The target is a DUF2249 domain-containing protein from Campylobacter.

Target sequence: MDFFTDWQEFDAAGATVKFYKKSQGGVEYIGFDSRKCVPPEPMVNALVALNFVKDETKKVVMVNHKFPMGLIPKIESKFDIAREDLDGDAVKLTISLKPGAVNEGFDTDAKCHG

Starting antibody Fv, each chain numbered sequentially: VH: EVQLVQSGAEVKKPGASVKVSCKASGYTFTWYAIHWVRQAPGQGLEWIGGIVPFFGATKYRRKFQGRVTMTADTSTSTVYMELSSLRSEDTAVYYCTRFNLELEGQTLDYWGQGTLVTVSS VL: DVQVTQSPSSLSASVGDRVTITCRSSQSLLMLLGINFFSWYLHKPGKAPQLLIYGASSRASGVPDRFSGSGSGTDFTLTISSLQPEDFATYYCLQSLALPWTFGQGTKVEIK

Computed backbone of the complex, before any changes:
Amino acid sequence: MDFFTDWQEFDAAGATVKFYKKSQGGVEYIGFDSRKCVPPEPMVNALVALNFVKDETKKVVMVNHKFPMGLIPKIESKFDIAREDLDGDAVKLTISLKPGAVNEGFDTDAKCHG
Amino acid sequence: EVQLVQSGAEVKKPGASVKVSCKASGYTFTWYAIHWVRQAPGQGLEWIGGIVPFFGATKYRRKFQGRVTMTADTSTSTVYMELSSLRSEDTAVYYCTRFNLELEGQTLDYWGQGTLVTVSS
Amino acid sequence: DVQVTQSPSSLSASVGDRVTITCRSSQSLLMLLGINFFSWYLHKPGKAPQLLIYGASSRASGVPDRFSGSGSGTDFTLTISSLQPEDFATYYCLQSLALPWTFGQGTKVEIK
Repeated sequence: MDFFTDWQEFDAAGATVKFYKKSQGGVEYIGFDSRKCVPPEPMVNALVALNFVKDETKKVVMVNHKFPMGLIPKIESKFDIAREDLDGDAVKLTISLKPGAVNEGFDTDAKCHG
Repeated sequence: EVQLVQSGAEVKKPGASVKVSCKASGYTFTWYAIHWVRQAPGQGLEWIGGIVPFFGATKYRRKFQGRVTMTADTSTSTVYMELSSLRSEDTAVYYCTRFNLELEGQTLDYWGQGTLVTVSS
Repeated sequence: DVQVTQSPSSLSASVGDRVTITCRSSQSLLMLLGINFFSWYLHKPGKAPQLLIYGASSRASGVPDRFSGSGSGTDFTLTISSLQPEDFATYYCLQSLALPWTFGQGTKVEIK
């Protein structure tokens, strides 16, 4: 199943798969499909995507081969996760920032000063 | 108790293939990726590739692409690594290791005992 | 690919010494939630590598508290506060953020 057919493709720094974006109803969705990834890739890609989510105007859509038990416990204090079960064990997650939560992200690069 | 038990040492001629097995026990085999790492004599550790047993998804270091195949048999909880077109520089101890995605920073927590593969003419 | 440079390549020390080993990554290994994709391993000839430190600073189960990890982003340090006879080995760091994974070159800790 192709989940991002009409979405705009883009490359995100640090991602190991193609990312997709679509704006709808004042929200920009950032999507990726990790079903063919090998760990640590699903976690890395999820963290890259979630770094964009600073308020309610951005959400992440993650398609994974199963519920990502390594990720969800680490993020659920700050993010709401809406789960859709797909064929087999696969899942589609929509991840949004909880009301009032702060996601400062990480943008410090102490090594790249030349 | 988590254990990864590997097949025994192999001696091969250049151009041959070797297939190393890694039998897992003490955990749910399909929940964790298995990676392979080797150490040639006098050298450091080198990552070869990894496999997700449940789906058979694989990634290989570029220098091994086309020569390495990793497979998994979920019915026996065993991962295999096959390396073809062997060269003398493929002489190394080959380790299978479990990737623990639940640890912060996700890393390799349990290792097999190693399999010495010697490639000599 | 991410380059990881480990130093020193070898050192001589006595039982009881404080030992410091460093690794530097060509790119930051720090991600969202303060997660560093970085670990330390101990390796003795004829044995499998052993996980010492994960997430840059977390001690693996069963690892003595004389082992500590510090640093974040690009610069990481393994410290052994009081070297014991069983600690003479080769130590490796690993970046696990990007495939292919890369180990540091190793630091051989030898008896003085």

All structures and binding effects here come from computation, not from experiment.

## Mutant 1: heavy-chain W31Y

Heavy-chain Trp31, in CDR-H1, only grazes target Lys66. With tyrosine in its place, the mutant scores level with the starting design, which remains the current lead. Tyr31 hydrogen-bonds to Lys66 through its backbone, a contact that apparently brings little net benefit.

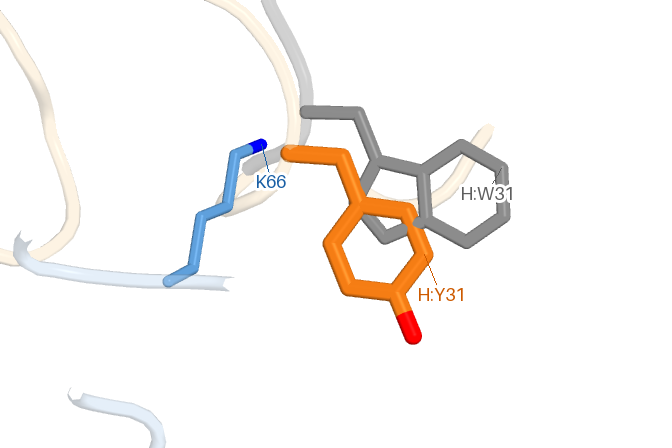
Heavy-chain W31Y beside target Lys66, with the old side chain gray, the new one orange and the target blue. The close-ups each come from a single predicted structure, whose polar contacts are dashed; some don't hold up in repeat predictions, and the text doesn't count them.

## Mutant 2: light-chain M31L

Leucine replaces light-chain Met31, a CDR-L1 residue resting on the target's helical Leu47 and Val48. This is predicted to diminish binding sharply, so methionine stays. The mutant has no reliable bound model. Both residues are hydrophobic, so shape probably matters: branched leucine may not fit where slender, flexible methionine does.

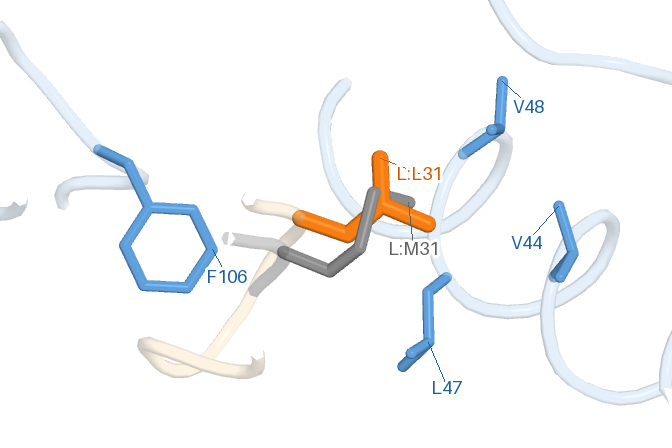
Light-chain M31L with target Val44, Leu47, Val48 and Phe106.

## Mutant 3: light-chain F37Y

Light-chain Phe37, in CDR-L1, lies against target Pro40, Met43, Val44 and Leu47. The tyrosine mutant scores far below the current lead and is dropped. Its placement on the target is uncertain, but the added hydroxyl may crowd this nonpolar patch or be buried without a partner.

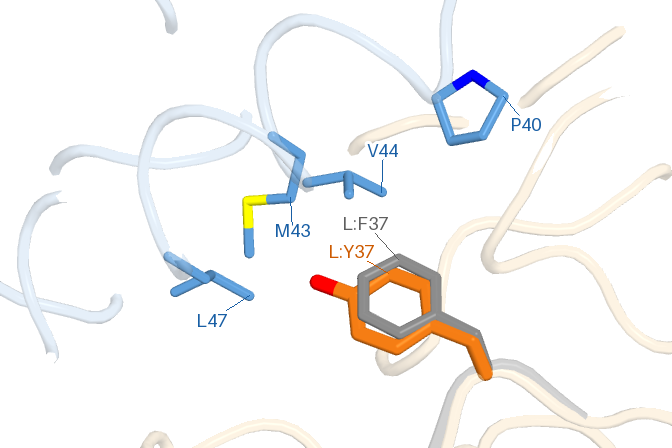
Light-chain F37Y, laid onto the earlier design's pose, with target Pro40, Met43, Val44 and Leu47.

## Mutant 4: light-chain F37W

Tryptophan takes the place of light-chain Phe37 on the same hydrophobic patch. The replacement is expected to hurt badly and is not kept. No dependable binding mode emerges, possibly because the double ring needs more room than the site offers.

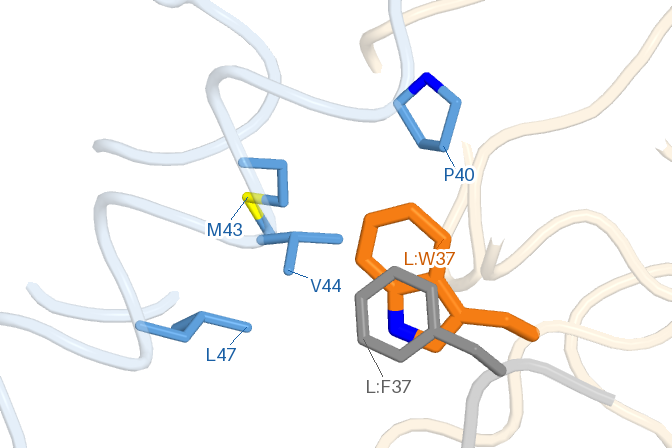
Light-chain F37W among target Pro40, Met43, Val44 and Leu47.

## Mutant 5: light-chain F37L

Light-chain Phe37, covering target Pro40 and the adjoining helix, now becomes leucine. The modelled interface deteriorates severely, and phenylalanine stays. The antibody cannot be placed with confidence. Since smaller, larger and more polar side chains all fare poorly, the patch seems to need phenylalanine's particular size and flat, nonpolar shape.

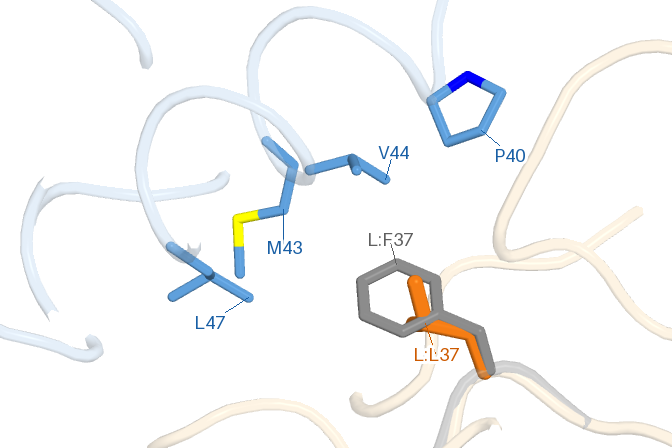
Light-chain F37L, superimposed on the earlier design's pose, with target Pro40, Met43, Val44 and Leu47.

## Mutant 6: heavy-chain L101E

Glutamate replaces heavy-chain Leu101, a CDR-H3 residue in faint contact with target Met69 and Gly70. The replacement is predicted to boost binding, and this mutant becomes the current lead.

Glu101 forms a salt bridge with target Lys66 and hydrogen-bonds to the backbone of Met69 and Gly70. Heavy-chain Trp31 also settles against Met69. A carboxylate likely suits this target loop because it can pair with both a positive charge and exposed backbone amides, which leucine cannot.

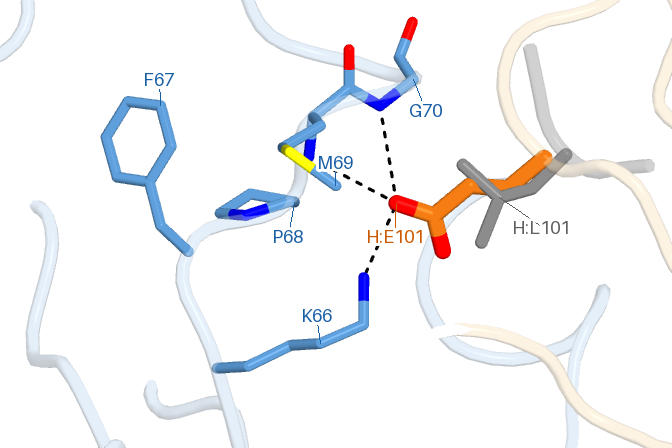
Heavy-chain L101E beside target residues Lys66 through Gly70.

## Mutant 7: heavy-chain K59W

Heavy-chain Lys59, in CDR-H2, leans on target Val38 and forms a salt bridge with Glu41. Replacing it with tryptophan is expected to hurt greatly, so lysine is retained. The model gives no trustworthy contacts. Tryptophan cannot preserve the charge pair, and its bulk may add to the cost.

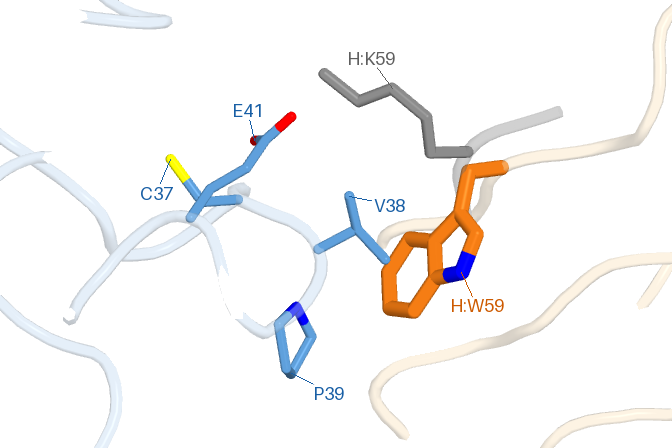
Heavy-chain K59W with target Cys37, Val38, Pro39 and Glu41.

## Mutant 8: heavy-chain E101Y

Tyrosine replaces heavy-chain Glu101, the partner of target Lys66 and of the Met69 and Gly70 backbone. The mutant scores below the current lead, and glutamate is carried forward.

Tyr101 merely brushes Met69 and Gly70, as leucine did. Heavy-chain Trp31 also loses its packing against target Met69, and light-chain Leu99 against target Pro40. The position appears to reward charge and hydrogen bonding more than bulk.

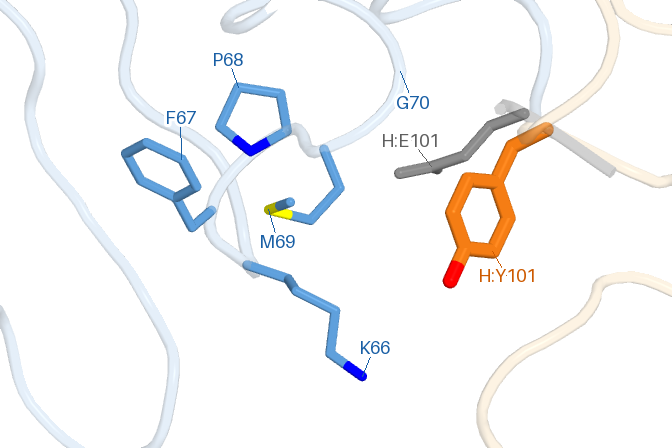
Heavy-chain E101Y beside target residues Lys66 through Gly70.

## Mutant 9: light-chain L97N

Light-chain Leu97, which sits against target Val44 from CDR-L3, becomes asparagine. The modelled interface deteriorates markedly, and the mutant is set aside. Asn97 makes only glancing contact with target Pro40 and Val44. Its polar amide is probably a poor cover for this hydrophobic surface.

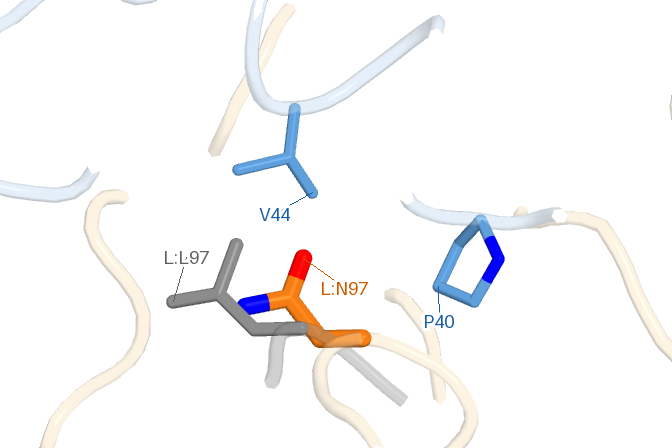
Light-chain L97N with target Pro40 and Val44.

## Mutant 10: heavy-chain G50F

Heavy-chain Gly50, in CDR-H2, just reaches target Val38. Phenylalanine here is predicted to diminish binding greatly, so glycine stays. No credible bound arrangement is found. There may simply be no room for a ring between the antibody and this target loop.

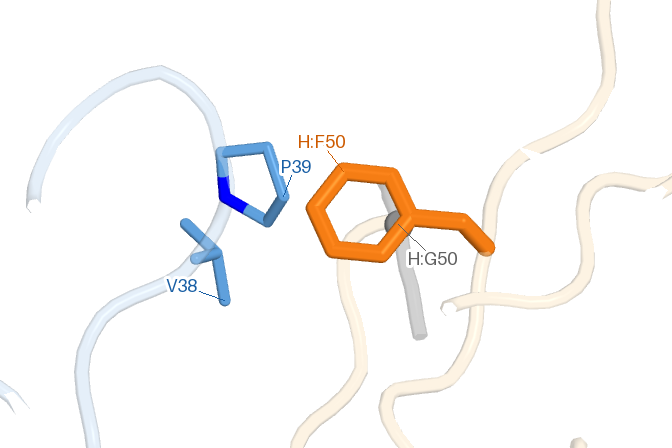
Heavy-chain G50F near target Val38 and Pro39.

## Mutant 11: heavy-chain F54S

Serine replaces heavy-chain Phe54, whose ring in CDR-H2 rests on target Asp89. The replacement is expected to help and joins L101E in the current lead.

Ser54 has no lasting contact with the target, while heavy-chain Glu101 gains packing against target Met69. The contacts do not fully explain the gain. Removing a greasy ring may let the Asp89 carboxylate stay better hydrated.

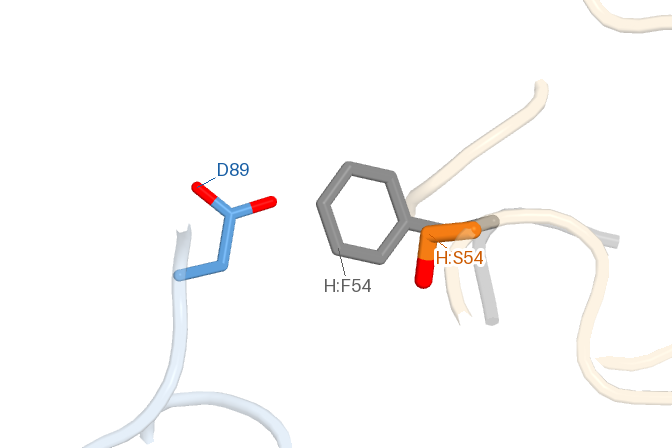
Heavy-chain F54S with target Asp89.

## Mutant 12: heavy-chain A33I

Heavy-chain Ala33, in CDR-H1, presses its methyl group against target Pro39. With isoleucine there, the mutant scores far below the current lead and is discarded. Its bound position is unresolved. A larger, branched side chain plausibly pushes Pro39 away from a snug fit.

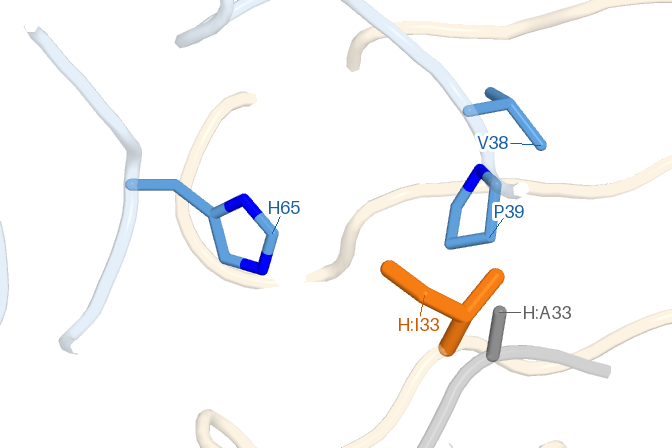
Heavy-chain A33I with target Val38, Pro39 and His65.

## Mutant 13: heavy-chain F55N

Asparagine replaces heavy-chain Phe55, a CDR-H2 residue lying against target Arg35 and His65. The modelled interface improves, making this mutant the current lead.

Asn55 hydrogen-bonds to the backbone of target Arg35. Elsewhere, light-chain Leu32 gains contact with target Asn51, and heavy-chain Glu101 gives up its packing against Met69. A small amide likely matches this polar stretch of the target better than a phenyl ring does.

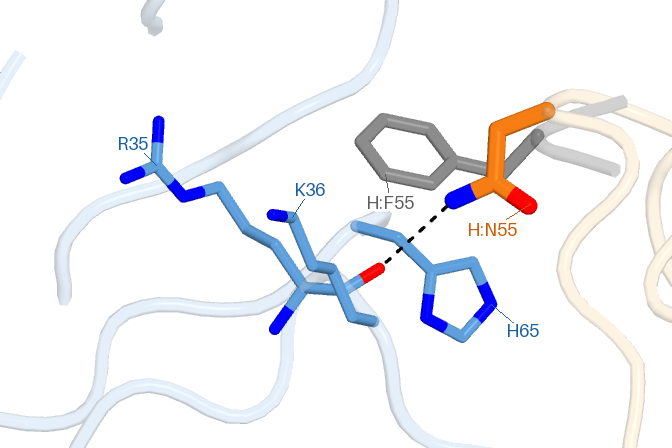
Heavy-chain F55N with target Arg35, Lys36 and His65.

## Mutant 14: light-chain G34E

Light-chain Gly34, in CDR-L1, has no persistent target contact. Glutamate here is expected neither to help nor to hurt, and the current lead stands. Glu34 finds no steady partner either, which probably explains the tolerance.

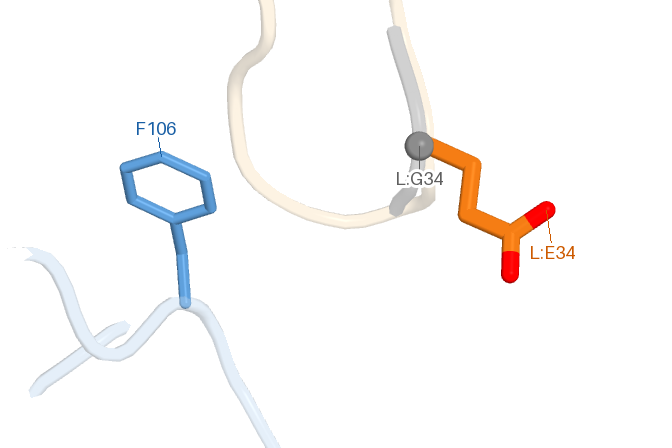
Light-chain G34E with target Phe106.

## Mutant 15: heavy-chain F99L

Heavy-chain Phe99, which meets target Pro39 and Pro40 from CDR-H3, becomes leucine. Predicted binding is essentially unchanged, and phenylalanine stays.

Leu99 keeps only Pro39, but heavy-chain Gln106 picks up Pro40, perhaps compensating. Heavy-chain Glu101 loses its hydrogen bonds to the target's Met69 and Gly70 backbone, and the contacts leave unclear why this carries no net cost.

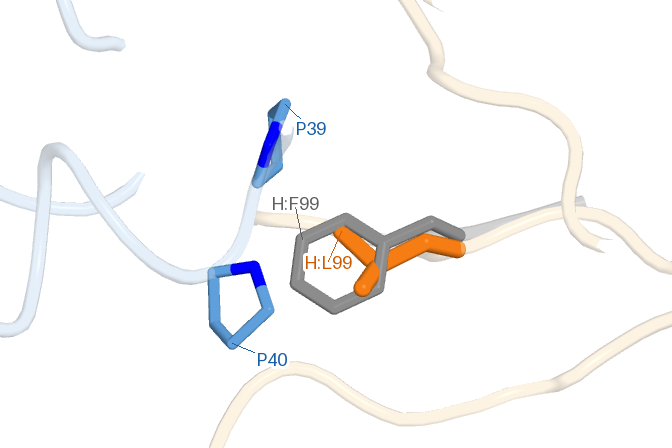
Heavy-chain F99L with target Pro39 and Pro40.

## Mutant 16: light-chain Q27E

Glutamate replaces light-chain Gln27, a CDR-L1 residue with no regular target partner. The mutant scores about even with the current lead and is not adopted. Glu27 likewise stays unengaged, and light-chain Leu32 loses its contact with target Asn51. The new charge is probably too peripheral to matter.

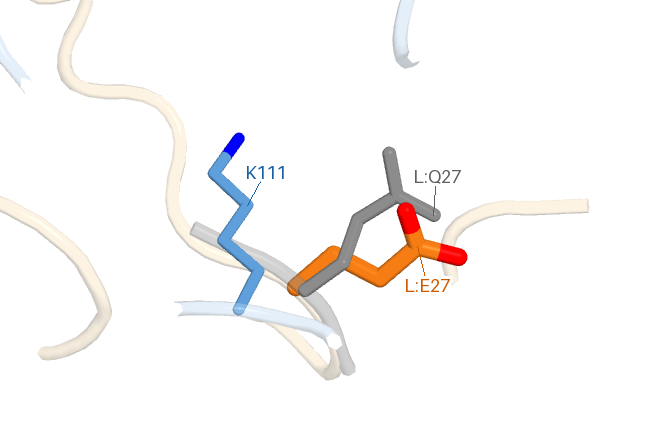
Light-chain Q27E with target Lys111.

## Mutant 17: light-chain L99F

Light-chain Leu99, in CDR-L3, rests on target Pro40 and Glu41. With phenylalanine, the modelled interface neither improves nor deteriorates appreciably, so leucine is kept.

Phe99 holds both contacts and adds target Val38. Heavy-chain Gln106 and light-chain Phe37 gain packing against Pro40, while heavy-chain Val52 loses target His65. The larger ring may rearrange the packing without improving the overall fit.

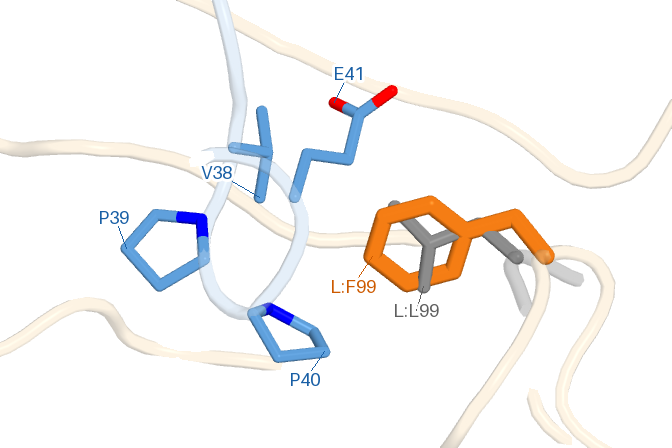
Light-chain L99F with target Val38, Pro39, Pro40 and Glu41.

## The resulting design

The best design of the series carries heavy-chain L101E, F54S and F55N with an unchanged light chain. It scores far above the start, and its interface is modelled with confidence.

Final sequence: VH: EVQLVQSGAEVKKPGASVKVSCKASGYTFTWYAIHWVRQAPGQGLEWIGGIVPSNGATKYRRKFQGRVTMTADTSTSTVYMELSSLRSEDTAVYYCTRFNEELEGQTLDYWGQGTLVTVSS VL: DVQVTQSPSSLSASVGDRVTITCRSSQSLLMLLGINFFSWYLHKPGKAPQLLIYGASSRASGVPDRFSGSGSGTDFTLTISSLQPEDFATYYCLQSLALPWTFGQGTKVEIK

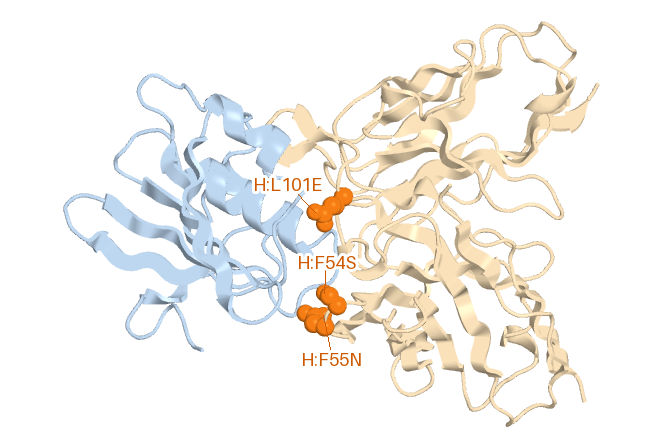
The final complex, with the target pale blue, the antibody pale orange and side chains that differ from the start as orange spheres.

## What the predictions favor

Around the target's Val38 to Pro40 loop, the predictions favor a close fit, with small residues at heavy-chain Ala33 and Gly50 and a positive charge at heavy-chain Lys59, opposite target Glu41. Heavy-chain His35 hydrogen-bonds to the Pro39 backbone and light-chain Trp101 covers Pro40, though neither is varied here. Position 99 of either antibody chain accepts leucine or phenylalanine.

On the target helix bearing Met43, Val44 and Leu47, they favor hydrophobic side chains at light-chain Met31, Phe37 and Leu97. At the first two, even conservative replacements are predicted to be very costly.

Where the target is polar, they favor polar heavy-chain partners: Glu101 for Lys66 and the nearby backbone, Asn55 for the Arg35 backbone, and a small Ser54 near Asp89. They argue against phenyl rings at heavy-chain 54 and 55, bulk at heavy-chain 33 and 50, loss of either salt bridge, and polar groups on the hydrophobic face of the helix.